# A minibinder against an RloB domain-containing protein

The target was the RloB domain-containing protein from Pseudactinotalea sp. HY158.

Target sequence: MDPGSVCLVDVDTHTTLKSAIETAQREGIDLLVTRLKFETWLYWHVSESRAAHSTRQLDELMSKHKLLRDGKHLATHFPFASVDDAIRTARAADLSLGSCRCGPDPSSGMPVLVELMRGLTPRT

Starting binder: MLELLLKLFEKNPELVPLVSSFPESEEEGDLPSAAFRNKKGRKIYIFFNKKTGIIRVVISPKNQ

In silico complex, binder last:
Amino acid sequence: MDPGSVCLVDVDTHTTLKSAIETAQREGIDLLVTRLKFETWLYWHVSESRAAHSTRQLDELMSKHKLLRDGKHLATHFPFASVDDAIRTARAADLSLGSCRCGPDPSSGMPVLVELMRGLTPRT
Amino acid sequence: MLELLLKLFEKNPELVPLVSSFPESEEEGDLPSAAFRNKKGRKIYIFFNKKTGIIRVVISPKNQ
Repeated sequence: MDPGSVCLVDVDTHTTLKSAIETAQREGIDLLVTRLKFETWLYWHVSESRAAHSTRQLDELMSKHKLLRDGKHLATHFPFASVDDAIRTARAADLSLGSCRCGPDPSSGMPVLVELMRGLTPRT
Repeated sequence: MLELLLKLFEKNPELVPLVSSFPESEEEGDLPSAAFRNKKGRKIYIFFNKKTGIIRVVISPKNQ
């Protein structure tokens, strides 16, 4: 078993994501997908809500909670310590959470990466 | 995604930033971006590929 190598991607509307998943499965690469974009993972640090299903809805929620500064940097008050809450929410949103899959809308494979970085065996 | 991800790791108290030489990535075009060490002593290297937009995270095995 090789050292962990993990690739991170967001969902977009291009067909290339499906091809990337197939390639990662064939090559044994841990591909982790966030649907629709990485900000879903960030938002779950302050909320358990799975109600946002568009970029616009997610951007409005990020703005409401003031999680980004200038639209591009994490706010200084971002609750970095709430990562375990985000993990719990992501796993509730996708009971089959794991690598090489695009989960439901919304979902994020980020718990796998966090657990690997902590030196744990991810629950998948 | 890269800038946001790096900030998340920089602020994670379980990770310590490293100034380290990077291992060679298996993928051509991957550029070194950041390195960290976790509480268990494992080194974590982050690469970004501008051509593909993919972030790759390589976690070294724990030495014994």

All structures and changes in binding described here were predicted by computer, not measured.

## The paired strand and the first helix

The first design combined I55V and V58I and ranked higher than the starting binder, becoming the current lead. Binder V55 kept both the backbone hydrogen bond and the packing that isoleucine had made with target L8, while position 58 only grazed the target before and after. These contacts did not explain the gain.

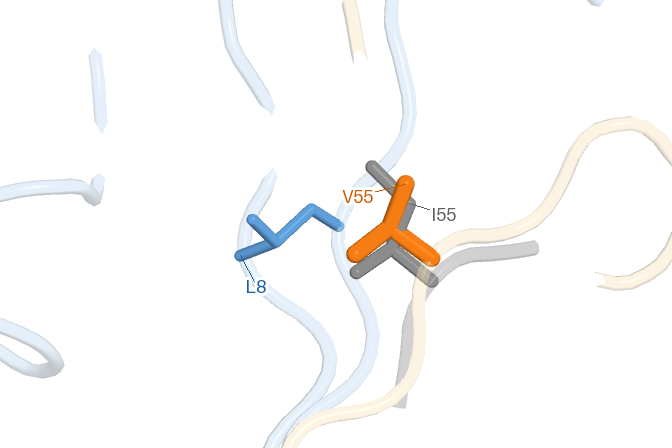
I55V beside target L8, with the old side chain in gray, the new one in orange and the target in blue. Each close-up shows one of several predicted models, with close polar atoms joined by dashes; the description keeps to bonds found in a majority of the models.

Adding E3N, L4K and F9M to the binder's first helix gave a design that ranked higher again and became the current lead. Like the leucine before it, binder K4 lay against target F38, L42 and L74. It also exchanged contact with target H73 for L68, formed a salt bridge with E39 and hydrogen-bonded to the backbone of K72. Lysine's hydrocarbon stem and charged tip probably suited this mixed surface, although the edit was never tested alone. Binder M9 retained the contact with target M117, and binder N3 had no lasting partner.

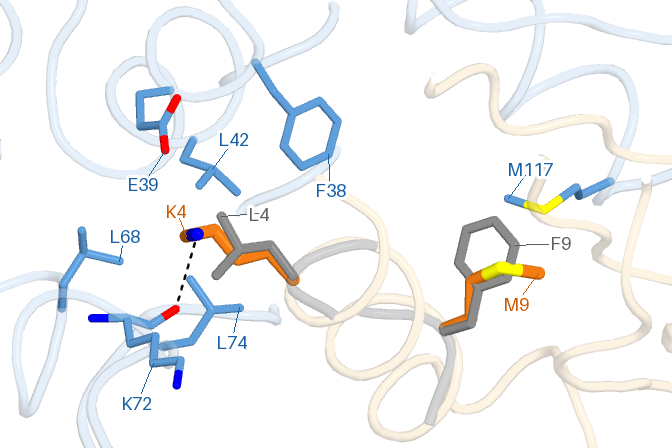
L4K and F9M with target F38, E39, L42, L68, K72, L74 and M117.

With the single edit L8N, the design ranked far lower than the current lead. Binder L8 had nestled among target F38, L42, L74, F78 and F80, whereas asparagine reached only F80. A short, polar amide was probably a poor filling for this hydrophobic pocket. Farther away, binder R56 lost its hydrogen bond to target S5.

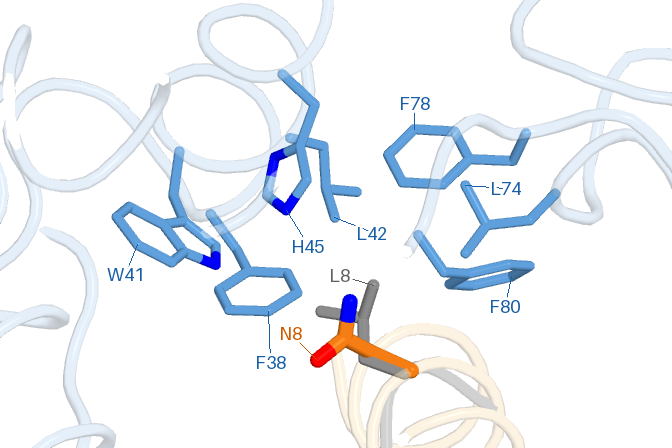
L8N among target F38, L42, L74, F78 and F80.

K7R with I54Y ranked about level with the current lead, and neither edit was kept. In the helix, arginine covered target L74 and F80 as lysine had. On the strand, tyrosine preserved the contact with target C7 and extended to V9 and H14, hydrogen-bonding to the latter. The added contacts brought no net advantage.

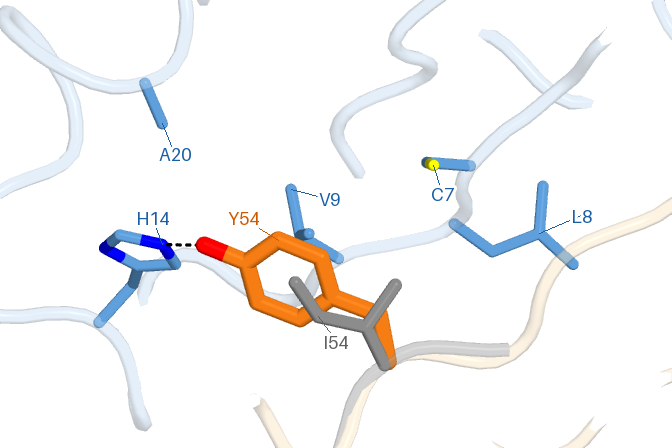
I54Y near target C7, V9 and H14.

The design carrying K4E and I59P ranked lower. Glutamate still touched target F38, L42 and L74, but lost the bond to K72 and placed a negative charge beside E39, where the salt bridge had been. On the binder's strand, proline only brushed target L116, which isoleucine had rested against. Either repulsion or looser packing could have been responsible.

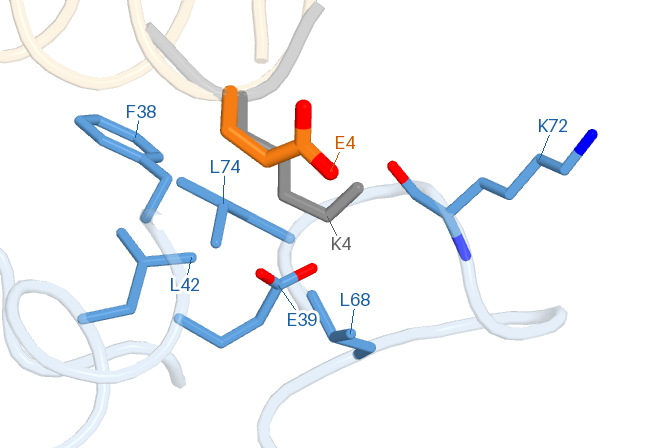
K4E with target F38, E39, L42, K72 and L74.

## The hydrophobic pocket and its surroundings

Together, L8K, N38K and V57A ranked far lower. In the current lead, binder L8 filled the hydrophobic pocket, N38 bonded to the backbone of target M117, and V57 paired with target V6 while touching target L113. The variant could not be placed reliably on the target, so its contacts were unknown. Burying a charge at position 8 was one plausible cost.

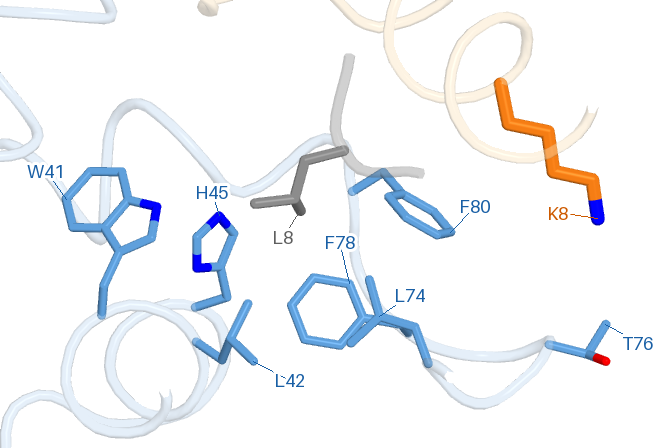
L8K, overlaid on the earlier design's pose, near target L42, L74, F78 and F80.

L8R alone also ranked far lower. Arginine hydrogen-bonded to target H45 and touched F80 and V83, but gave up leucine's other pocket partners. Elsewhere, binder K7 lost target F80 and binder E14 lost its salt bridge to target R118, although binder K4 and I54 gained some packing. As with asparagine, a polar group apparently could not replace leucine's hydrophobic fit.

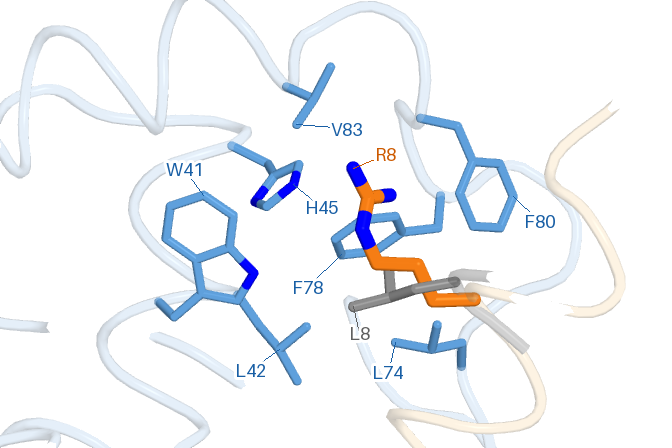
L8R with target L42, H45, L74, F78, F80 and V83.

## The binder's ends and loops

Pairing M1I with L15A produced a design that ranked far lower. At the binder's N-terminus, isoleucine kept target L8 and F38 but traded V9 for D10. Alanine removed the faint contact between binder position 15 and target M117. Binder L5 also came away from target L8 and F38, suggesting that the disturbance spread beyond the edited residues.

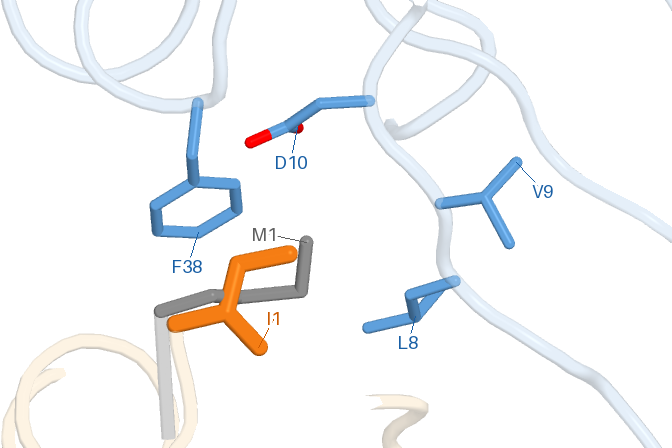
M1I beside target L8, V9, D10 and F38.

The design with S60K, at the end of the binder's paired strand, ranked higher and became the current lead. Neither serine nor lysine touched the target consistently, so the contacts left this result unexplained.

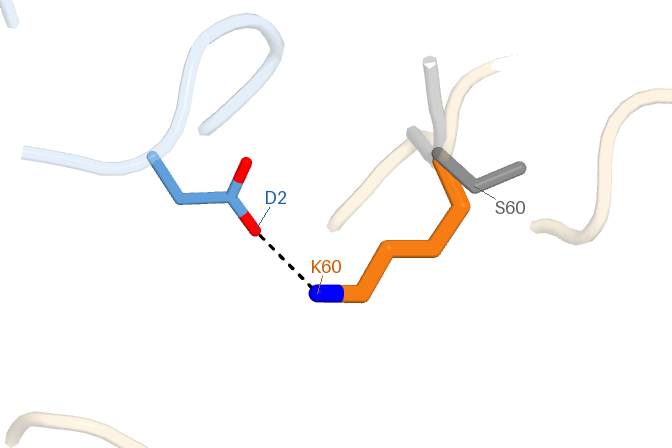
S60K shown with target D2.

M1V ranked lower than this new lead. Methionine had spanned target L8, V9 and F38, while valine met only F38, probably because its short, branched side chain lacked the reach. Binder E14 also lost its packing against target R118.

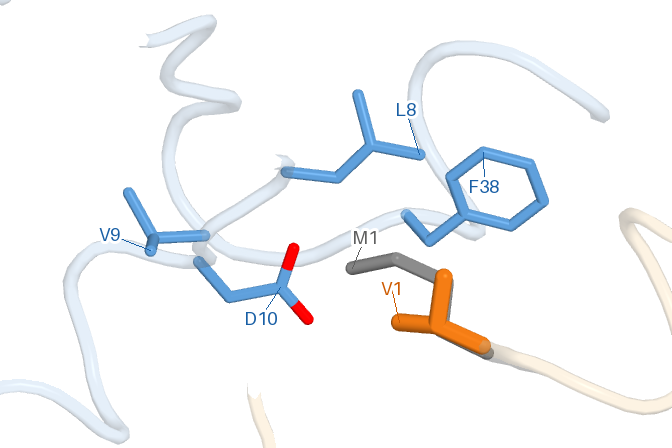
M1V near target L8, V9, D10 and F38.

A design combining L5W, N38Y and K60H ranked far lower. Beforehand, binder L5 had sat against target L8 and F38, binder N38 had bonded to the target's M117 backbone, and binder K60 had lacked a steady partner. No dependable arrangement emerged for the variant. Crowding by the large aromatic rings was possible, but no single edit could be blamed.

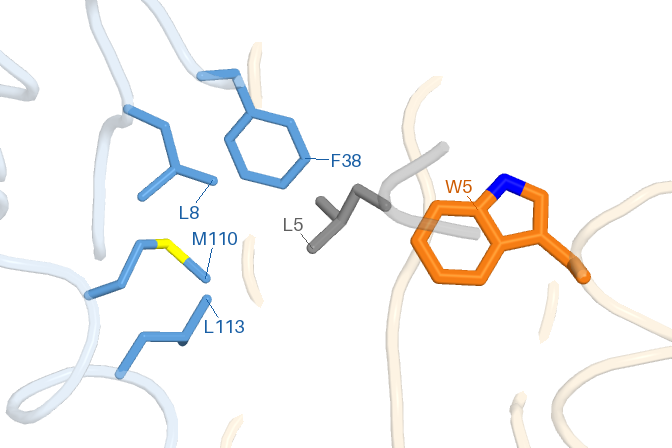
L5W, superimposed on the earlier design's pose, among target L8, F38, M110 and L113.

K40Q left the ranking essentially unchanged and was not carried forward. From this binder loop, glutamine touched target G119 and hydrogen-bonded to its backbone just as lysine had, suggesting that the positive charge was dispensable.

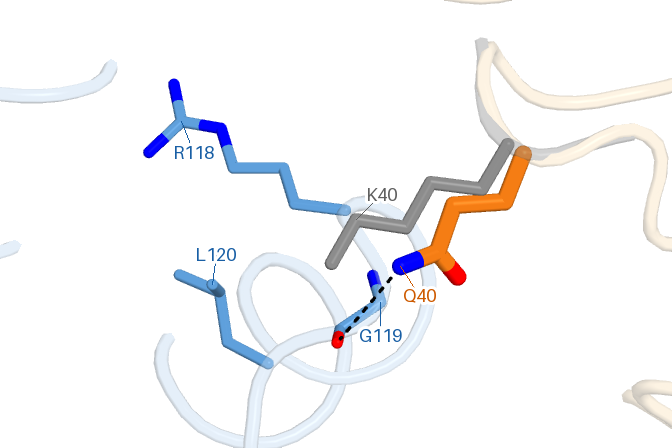
K40Q beside target R118, G119 and L120.

## Across the helix and strand contacts

With K11H and L15H, the design ranked far lower. Binder H11 kept lysine's contact with target F80, and binder H15 met target M117 more fully than leucine had. However, binder E14 lost its packing and salt bridge with target R118, and binder K40 lost its bond to target G119. Fitting the histidines may have displaced these loops.

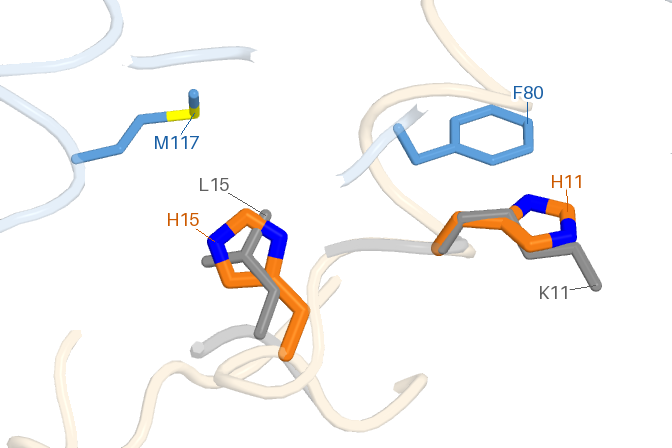
K11H and L15H with target F80 and M117.

K4E and I59P were then repeated on the current lead, which now carried K60, and the design ranked far lower. Binder K4 had supplied the salt bridge to target E39, while binder I59 had touched target L116 and M117 and shared a backbone hydrogen bond with G4. This time the variant's placement was too uncertain to interpret. Charge repulsion remained a plausible cause, as did proline's lack of a backbone NH for strand pairing.

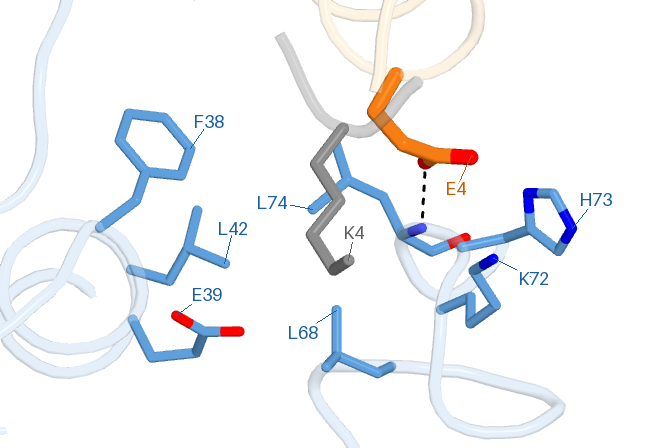
K4E shown with target F38, E39, L42, L68, K72 and L74.

The combination of M1V and R56L ranked far lower. Valine again reached only target F38. Binder R56 had hydrogen-bonded to target S5 and lain against C7, whereas leucine merely skimmed target V6 and C7. Because M1V alone had cost less against the same lead, removing the arginine probably added to the decline.

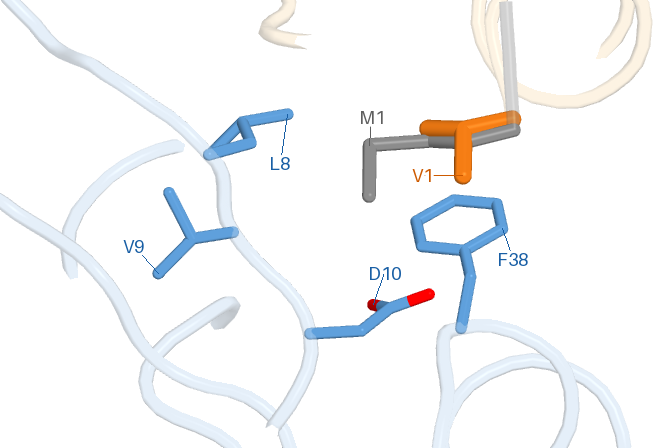
M1V with target L8, V9, D10 and F38.

The design bearing V57T and I58Y also ranked far lower. Binder V57 had paired with target V6 and rested on L113, while binder I58 lay against target S5. The variant had no trustworthy modelled position. A hydroxyl beside a hydrophobic partner, or a bulky neighbouring ring, might have unsettled the strand.

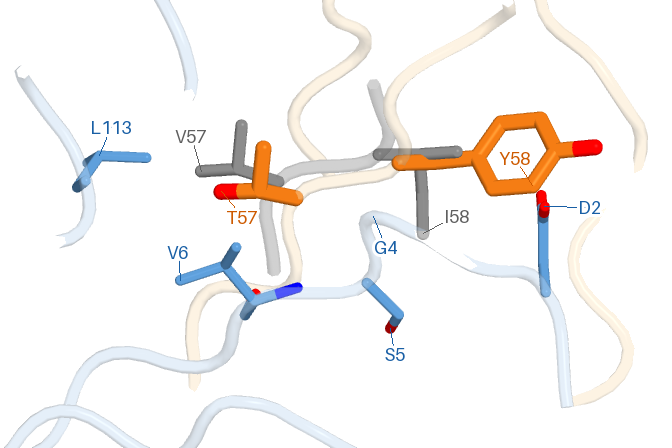
V57T and I58Y, laid over the earlier design's pose, near target G4, S5, V6 and L113.

## The whole interface

The best design overall carried E3N, L4K, F9M, I55V, V58I and S60K. It ranked far higher than the starting binder, and its interface was predicted with confidence.

Final binder: MLNKLLKLMEKNPELVPLVSSFPESEEEGDLPSAAFRNKKGRKIYIFFNKKTGIVRVIIKPKNQ

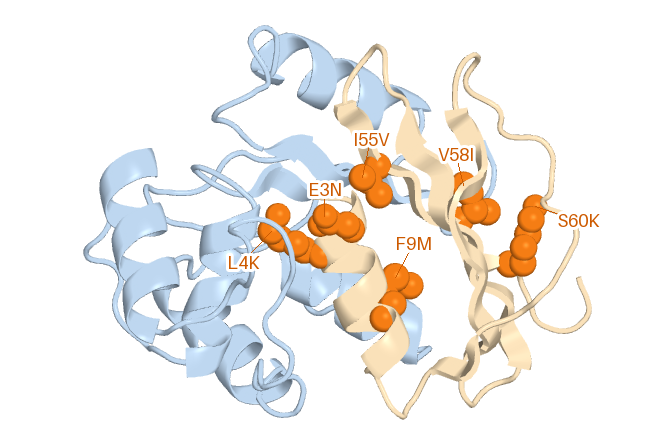
The final complex, with the target in pale blue, the binder in pale orange and side chains that differ from the start as orange spheres.

The predictions favored a binder that laid a helix across the target's hydrophobic pocket and paired a strand with target G4 to L8. On the helix side, they favored leucine at binder position 8, a long, flexible methionine at position 1 and, within a group of edits, a lysine at position 4 that reached target E39. Along the strand, the preferred design had branched hydrophobic residues at binder positions 55, 57 and 59, with arginine at 56 bonding to target S5. Lysine was favored over serine at 60 for no evident structural reason. Binder E14, N38 and K40 supplied polar contacts to target M117 through G119, and glutamine served about as well at 40.

The predictions argued most directly against polar or charged residues at binder position 8 and a short side chain at position 1. Combined edits also cautioned, less specifically, against negative charge near target E39, proline in the paired strand, large aromatic rings at binder positions 5, 38 and 58, and replacing binder L15.